The target is a STAS domain-containing protein from Ferrovum.

Target sequence: MMRQEGNRILLDGPIVMDTVPTLLNQVALARLGPEVEVDFSAATDLDSAALALMLQWQRESLQTHQKLRFTGVPANLNVLISLYGLSVFLNPSPDLNV

Starting antibody Fv, numbered sequentially along each chain: VH: QVQLVQSGAEVKKPGSSVKVSCKASGGIISKLLISWVRQAPGQGLEWMGWIIPLIDYTNYAQKFQGRVIITADESSNTAYMELNSLKSEDTAVYYCAKQSKLPDYDNPGEVVVPFAIWGQGTMVTVSS VL: DIVLTQTPLSLPVSLGDQASISCRSSQSFVDSDGYTYPHWYLQKPGQSPKLLIYKVSNRYSGVPDRFSGSGSGTDFTLKISRVEAEDLGVYFCSQTGPLYTYTFGAGTKLELK

In silico complex, binder last:
């Protein structure tokens, strides 16, 4: 489901409606350092609920003054991010221009 | 082009609730990000919150947290804003607005504009 | 929270005048993840607001070139080179705040002398 490796959260397995609430309860972002990576590269299945996960964790990270990066994000999730115009809030790297 | 058509004016008593509708045409509500903004008579604009209907994710302005409920119904292609425990200071025109992606003429790419298309507004009057 | 201050609150003009409206943010919302940009709206009497200029200087479709926007940091300006009767109304600036929130200025009423 997920592993924590230092300041990195590796998501493995499904990131869907049925699993997102459990992931939100398992992770304490505040216990990680000032920069956190959330890695989707091992995720096996995603639906639109993955977007809600990203929004919720980004919201929490702003309240705790942490910088959150999402990596390994699959193309279908990037399409949803683009559809709602959320790239500025979820993937703000200045070195990756679109 | 997406258009937003809102429900008609309402007169309410203090302590009651109001639910304003915002029907999309020319687009599918689940593909939109819909905000609600109000304007008291002779006053400025005040953002209340938004919804992403596809994932039923809402974000509310702190001032309205606990009193506002924003929802959407895909089958009717309509978003709703419900405001509870009404007071006289809630007398206002309530607008829905949609986000759009627009060209950036100064830089490559697109600009996300949160209030690009507006509904016609719904007057809600709260009086005893 | 971010406060947008518009000046002046009322701007009486004659038709054909130049007009200038200021929007100042109480603090720049700048983080390494996002850069917020002001947008400008015009609300004519009895109408809903309409998008006029987005991201500082981009004119929305159908907006005449007598409208221009400029600025940086916390100070932004909307200019009208020659005011026409159809330009009368209330002008609002807006900015995206933290946690995906939004703020409007109090408005500037452009009206005939």
């Amino acid at each position: 489901m997920m592993r924590q490796e230092g300041n990195r959260i590796l998501l493995d397995g499904p990131i869907v409606m049925d699993t997102v609430p459990t992931l939100l309860n398992q992770v304490a972002l505040a216990r990680l350092g000032p920069e956190v990576e959330v890695d989707f590269s091992a995720a096996t299945d995603l639906d639109s609920a993955a977007l809600a996960l990203m929004l919720q964790w980004q919201r929490e990270s702003l309240q705790t003054h942490q910088k959150l990066r999402f990596t390994g994000v699959p193309a279908n999730l990037n399409v949803l991010i683009s559809l709602y115009g959320l790239s500025v809030f979820l993937n703000p790297s200045p070195d990756l221009n679109v | 082009q997406v258009q937003l058509v809102q429900s008609g004016a309402e007169v309410k008593k203090p302590g009651s609730s109001v639910k304003v509708s915002c029907k999309a045409s020319g687009g599918i509500i689940s593909k939109l990000l819909i905000s609600w903004v109000r304007q008291a008579p002779g006053q400025g604009l005040e953002w209340m919150g938004w919804i992403i209907p596809l994932i039923d994710y809402t974000n509310y302005a702190q001032k309205f947290q606990g009193r506002v409920i924003i929802t959407a119904d895909e089958s009717s292609n309509t978003a709703y804003m419900e405001l509870n425990s009404l007071k006289s200071e809630d007398t206002a025109v309530y607008y829905c607005a949609k986000q759009s992606k627009l060209p950036d003429y100064d830089n490559p790419g697109e600009v996300v504009v949160p209030f690009a298309i507006w509904g016609q507004g719904t007057m809600v009057t709260v009086s005893s | 929270d971010i406060v947008l201050t518009q000046t002046p609150l009322s701007l009486p003009v004659s038709l054909g005048d130049q007009a200038s409206i200021s929007c100042r943010s109480s603090q720049s919302f700048v983080d390494s993840d996002g850069y917020t940009y002001p947008h400008w709206y015009l609300q004519k009497p009895g109408q809903s607001p309409k998008l006029l200029i987005y991201k500082v200087s981009n004119r929305y479709s159908g907006v005449p070139d007598r409208f221009s926007g400029s600025g940086s940091g916390t100070d932004f300006t909307l200019k009208i080179s020659r005011v026409e009767a159809e330009d009368l109304g209330v002008y609002f600036c807006s900015q995206t705040g933290p946690l995906y929130t939004y703020t409007f200025g109090a408005g500037t009423k452009l009206e005939l002398k």

Every structure and change in binding described here comes from a computational model assessing predicted interfaces, and none has been measured.

## Variant 1: light D33Y/L99Q

The predicted grip of the light D33Y/L99Q variant on the target neither tightens nor loosens. Position 33, in CDR-L1, only grazes target V88 with either side chain. In CDR-L3, L99 rests against target R59 and L62, while glutamine keeps only L62. Nearby contacts shuffle too: light Y100, for instance, trades target L55 for L86. Gains and losses may simply cancel, and the starting design stays.

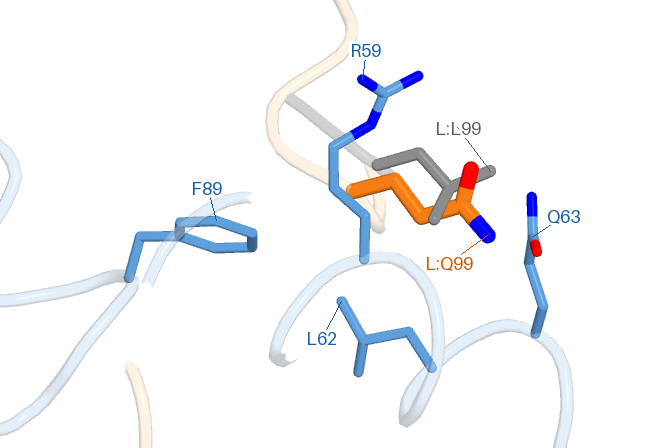
Light L99Q, with the old side chain in gray, the new one in orange, and target R59, L62, Q63 and F89 in blue. Dashes in these pictures mark polar contacts in a single prediction; the description keeps to bonds found in a majority of the models.

## Variant 2: heavy Y57L and light Y100F

Heavy Y57L with light Y100F is expected to lower affinity sharply. Heavy Y57, in CDR-H2, lies against target A52 and L55 and hydrogen-bonds to Q56. Light Y100, in CDR-L3, meets target L55, Q58 and F89. The model cannot place the mutant reliably, so there are no new contacts to read. Losing the ring at 57 is the bigger chemical change, but either mutation could be responsible. Both are dropped.

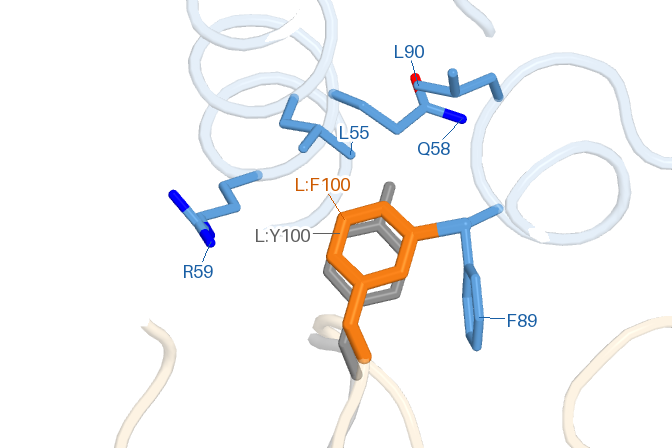
Light Y100F beside target L55, Q58, R59 and F89.

## Variant 3: heavy Y57F and light P98K

The prediction for heavy Y57F with light P98K: probably tighter than the starting design. Phenylalanine gives up the hydrogen bond to target Q56 but keeps the ring, which now lies along target A52, L55, Q56 and R59. That suggests this stretch of helix values a flat, nonpolar face more than a hydroxyl. Light 98, in CDR-L3, makes no lasting contact as proline or lysine, though it could affect loop shape. The pair carries forward as the best design so far.

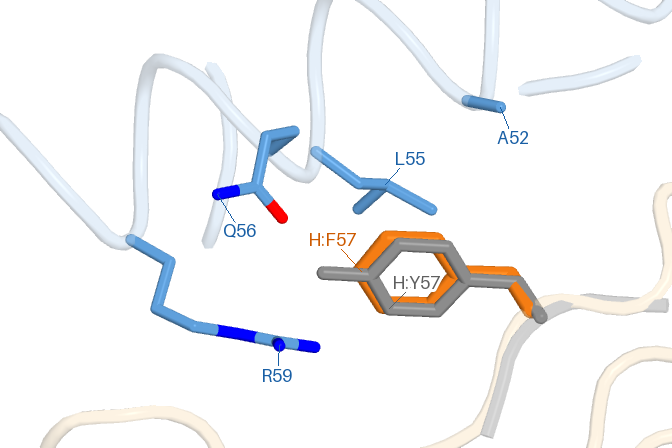
Heavy Y57F beside target A52, L55, Q56 and R59.

## Variant 4: heavy L54K and light Y35F

The binder bearing heavy L54K and light Y35F is predicted to stick about as well as the best design so far. In CDR-H2, L54 touches target S48 and Y84, and lysine retains only S48. Light 35, in CDR-L1, goes from no regular contact to brushing target V88. Position 54 may be exposed enough for a lysine's charge to stay in water. Neither mutation is kept.

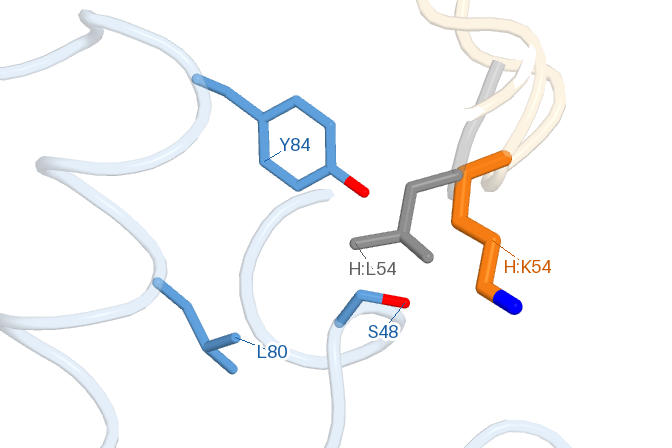
Heavy L54K near target S48, L80 and Y84.

## Variant 5: heavy I55Q

The modelled grip of the heavy I55Q variant loosens dramatically. I55, in CDR-H2, nestles against target S48, L51 and A52, and with glutamine there the model finds no convincing arrangement of the complex. This lone mutation shows how sensitive the position is. A polar amide probably pays to shed its water and gets little back from a largely nonpolar patch. Isoleucine stays.

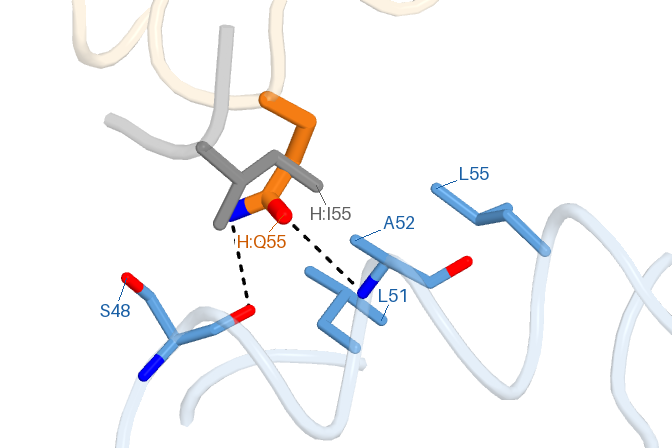
Heavy I55Q beside target S48, L51, A52 and L55.

## Variant 6: light V30I

Light V30I is expected to leave affinity intact. Neither valine nor isoleucine at this CDR-L1 position holds a contact with the target, so the extra carbon presumably has nothing to work with. The mutation is not kept.

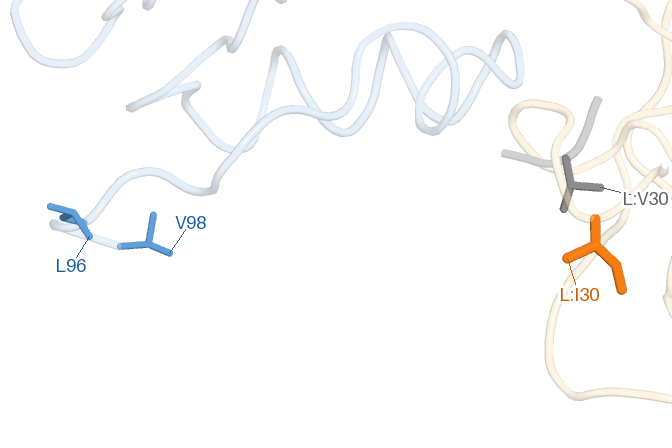
Light V30I with target L96 and V98.

## Variant 7: heavy F57E and light F29Y

For heavy F57E with light F29Y, the forecast is much looser binding than the best design so far. Glutamate forms a salt bridge with target R59 and still touches L55, but loses the ring's contacts with A52 and Q56. A salt bridge at a protein surface competes with water and may be poor payment for that lost packing. Light 29, in CDR-L1, stays clear of the target either way. Both mutations are dropped.

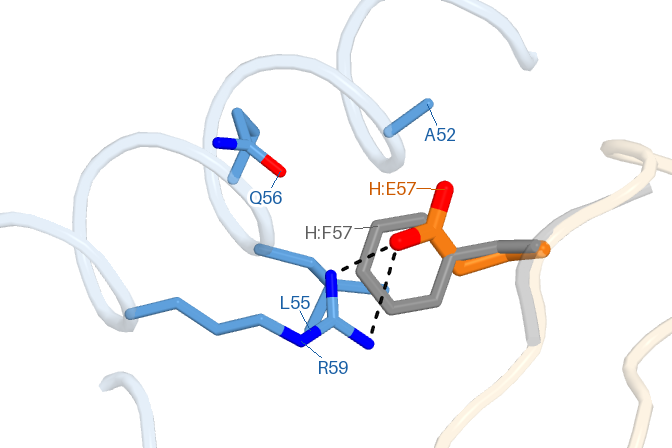
Heavy F57E beside target A52, L55, Q56 and R59.

## Variant 8: heavy I55K and light Y35V

The binder bearing heavy I55K and light Y35V is predicted to stick far worse than the best design so far. No dependable model of the complex emerges. Light Y35 had no stable contact to lose, whereas lysine brings a charge to where heavy I55 met target S48, L51 and A52. Given the glutamine result, position 55 is the likelier cause, though it is not isolated here. Neither change is kept.

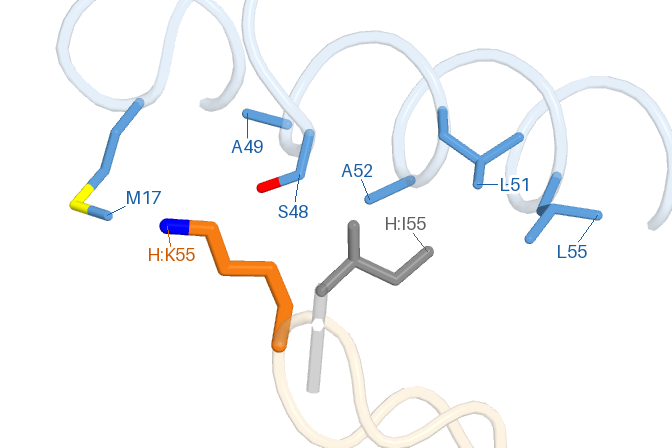
Heavy I55K among target S48, A49, L51, A52 and L55.

## Variant 9: heavy L33D/F57L

The computed grip of the heavy L33D/F57L variant loosens severely, and its placement on the target is uncertain. Aspartate puts a charge in CDR-H1, where L33 skimmed target Y84. Leucine at 57 removes the ring that spanned target A52 to R59. Both variants with this leucine have fared badly, but each carried a second mutation, so the blame remains unassigned. The pair is discarded.

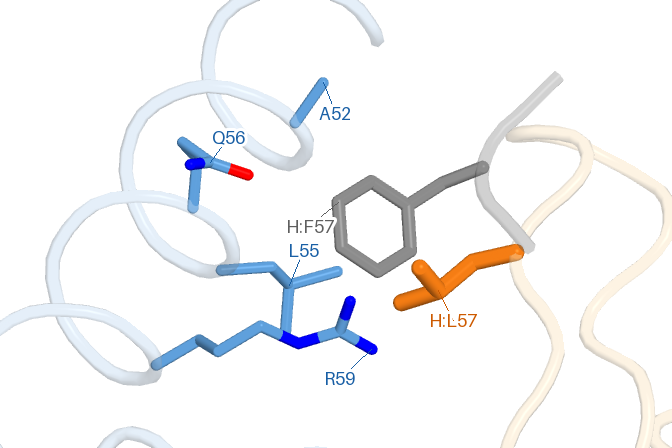
Heavy F57L beside target A52, L55, Q56 and R59.

## Variant 10: light F29Y

Light F29Y alone is expected to leave affinity about where it was. Neither ring engages the target, and the mutation is not kept. It does clarify variant 7: since F29Y is neutral by itself, that large predicted loss points to heavy F57E, salt bridge and all.

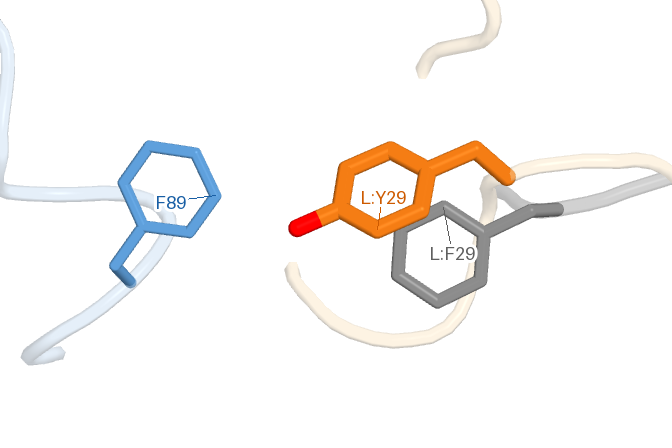
Light F29Y with target F89.

## Variant 11: heavy F57Y/Q99E

The computed verdict on heavy F57Y/Q99E: probably looser than the best design so far. The restored tyrosine touches target A52 and L55 and hydrogen-bonds to Q56 and R59. In CDR-H3, Q99 hydrogen-bonds to the backbone of target Y84, while glutamate loses that bond and merely grazes L83. A charge may be unwelcome beside these nonpolar residues, and the tyrosine may undo part of variant 3's gain. The two effects cannot be separated, and both mutations are dropped.

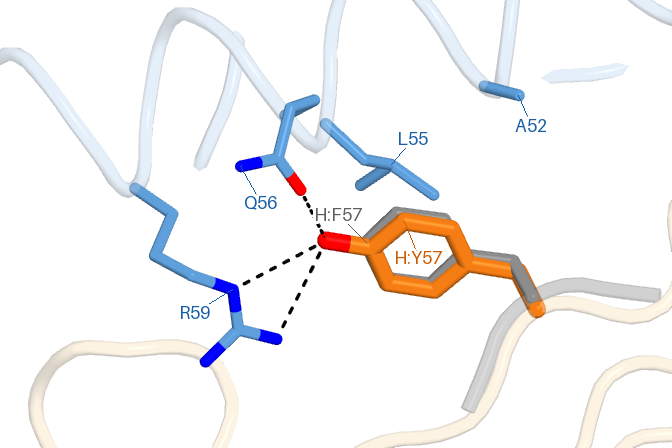
Heavy F57Y beside target A52, L55, Q56 and R59.

## Variant 12: heavy I52N and light S28L

The binder bearing heavy I52N and light S28L is modelled as sticking much worse than the best design so far. Heavy I52, in CDR-H2, leans on target Y84, while light S28, in CDR-L1, has no persistent contact. The mutant yields no trustworthy complex. Putting a polar asparagine against the tyrosine ring is the more plausible culprit, though unproven. Neither mutation stays.

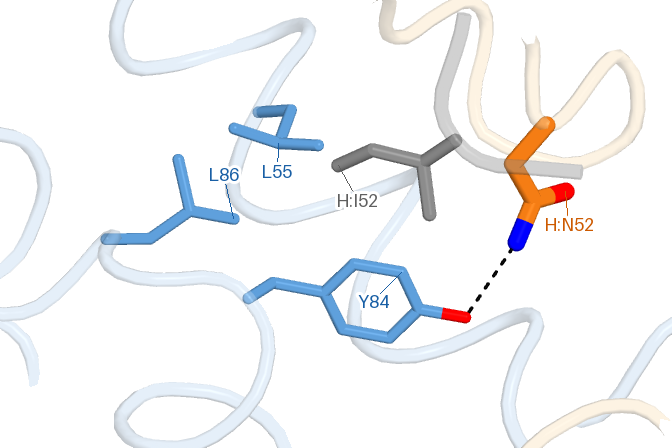
Heavy I52N near target L55, Y84 and L86.

## Variant 13: heavy L32F

The predicted grip of the heavy L32F variant tightens. This CDR-H1 residue makes only glancing contact with target Y84 both before and after, so the contacts do not explain the gain. The larger ring might steady the surrounding loops, but that is a guess. L32F carries forward into the best design so far.

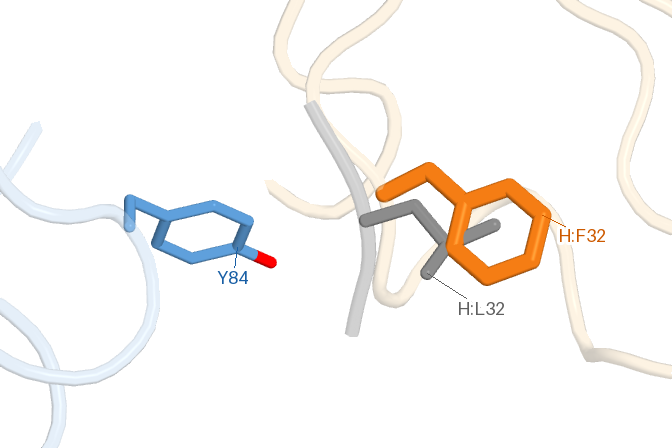
Heavy L32F near target Y84.

## Variant 14: heavy K31H/F57V

Heavy K31H/F57V is expected to lower affinity steeply, and the model settles on no reliable binding position. K31, in CDR-H1, had only a marginal contact with target Y84. Valine at 57 is nonpolar but probably too short to cover the helix from target A52 to R59. Histidine may contribute, yet every variant without a ring at 57 has fallen far behind. Both mutations are dropped.

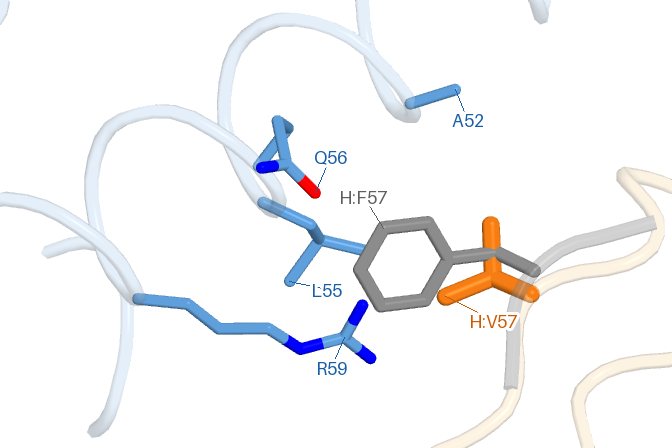
Heavy F57V beside target A52, L55, Q56 and R59.

## Variant 15: heavy Q99I and light Y100L

The outlook for heavy Q99I with light Y100L: probably tighter in the model than the best design so far. Isoleucine swaps glutamine's hydrogen bond to the target Y84 backbone for packing against that residue. Light Y100 by now hydrogen-bonds to the backbone of target G85 and touches L86 and F89, and leucine keeps just the latter two. Light K98 also picks up target L62, and light L99 gains Q58.

Giving up hydrogen bonds while improving suggests that this patch rewards nonpolar fit. Neither mutation can claim the gain alone, and together they join the best design so far.

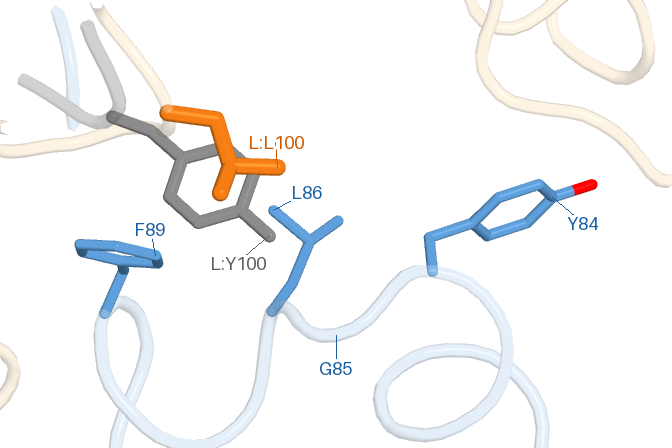
Light Y100L beside target Y84, G85, L86 and F89.

## Variant 16: heavy L33I and light G97V

The binder bearing heavy L33I and light G97V is predicted to stick worse than the best design so far. Isoleucine meets target Y84 more fully than leucine did, and heavy L54 regains a contact with it. Light 97, in CDR-L3, only brushes target F89 either way. These contacts do not account for the loss, though both new side chains branch close to the backbone and might strain their loops. Neither is kept.

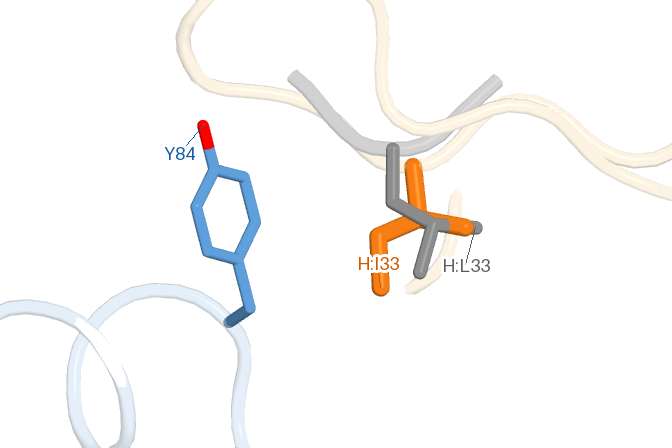
Heavy L33I near target Y84.

## Variant 17: heavy S30R and light G97L

The modelled grip of the variant with heavy S30R and light G97L neither tightens nor loosens. In CDR-H1, S30 hydrogen-bonds to target Y84 through its backbone, and arginine leaves only a faint contact. Leucine at light 97 skims target F89, as glycine did. Unless the changes offset each other, that hydrogen bond is dispensable and light 97 can take a side chain. Both are left out.

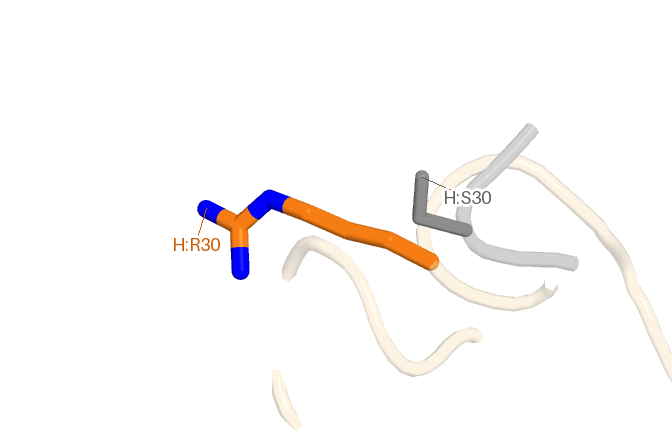
Heavy S30R, with no target residue close enough to be drawn.

## Variant 18: light L100F

Light L100F is expected to leave affinity essentially unchanged. Phenylalanine keeps leucine's contacts with target L86 and F89 and adds G85, while heavy L54 again reaches target Y84. The site seems to accept either hydrophobic shape, and the added contact brings no clear benefit. This also hints, in a different background, that heavy Y57L was the trouble in variant 2. Leucine stays.

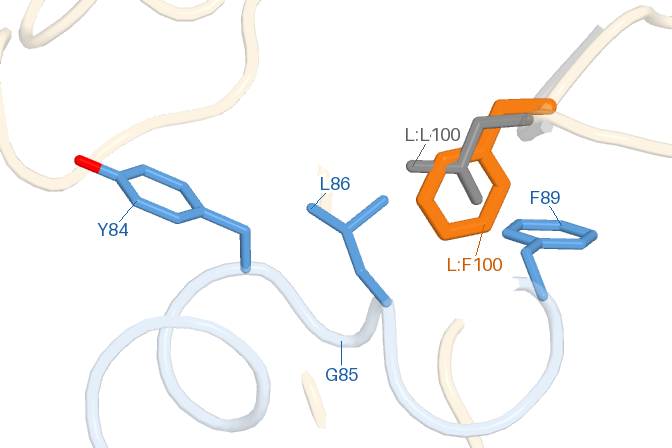
Light L100F beside target Y84, G85, L86 and F89.

## What this target wants

The best design overall is variant 15, carrying heavy L32F/Y57F/Q99I and light P98K/Y100L. Its interface is modelled with confidence, and it is predicted to bind far better than the starting design.

Final sequence: VH: QVQLVQSGAEVKKPGSSVKVSCKASGGIISKFLISWVRQAPGQGLEWMGWIIPLIDFTNYAQKFQGRVIITADESSNTAYMELNSLKSEDTAVYYCAKISKLPDYDNPGEVVVPFAIWGQGTMVTVSS VL: DIVLTQTPLSLPVSLGDQASISCRSSQSFVDSDGYTYPHWYLQKPGQSPKLLIYKVSNRYSGVPDRFSGSGSGTDFTLKISRVEAEDLGVYFCSQTGKLLTYTFGAGTKLELK

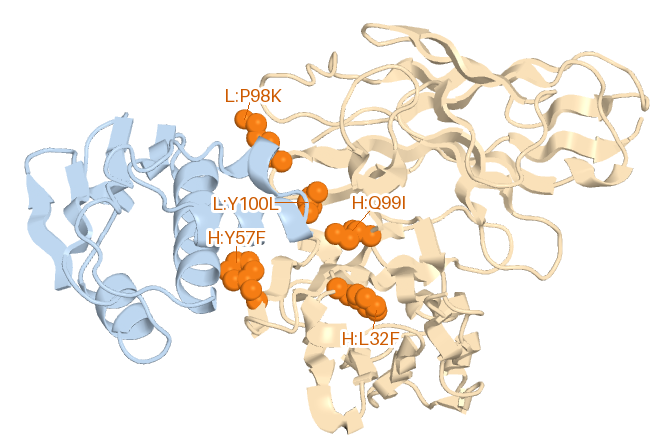
The whole final complex, with the target in pale blue, the binder in pale orange, and side chains that differ from the start as orange spheres.

The predictions favor nonpolar cover for two neighboring parts of the target. Along the helix from target S48 to L62, they favor isoleucine at heavy 55, against S48, L51 and A52, and an aromatic ring at heavy 57, against A52, L55, Q56 and R59. Phenylalanine appears preferable to tyrosine there, though that swap was never made alone. Light K98 and L99 extend the cover to target L62.

Around target Y84 to F89, the favored set is isoleucine at heavy 52 and 99, both against Y84, with leucine or phenylalanine at light 100, against L86 and F89. Phenylalanine at heavy 32 helps for reasons the contacts leave open. Heavy K101 hydrogen-bonds to target S82 and heavy V112 rests on G85, but neither was varied.

The predictions argue against polar or charged side chains at heavy 55 and against giving up the ring at heavy 57, even for a salt bridge. Less certainly, they discourage asparagine at heavy 52 and acids at heavy 33 or 99. Conservative changes in CDR-L1 offer little. On this surface, a well-fitting hydrophobic side chain is generally a better bet in the model than an extra polar interaction.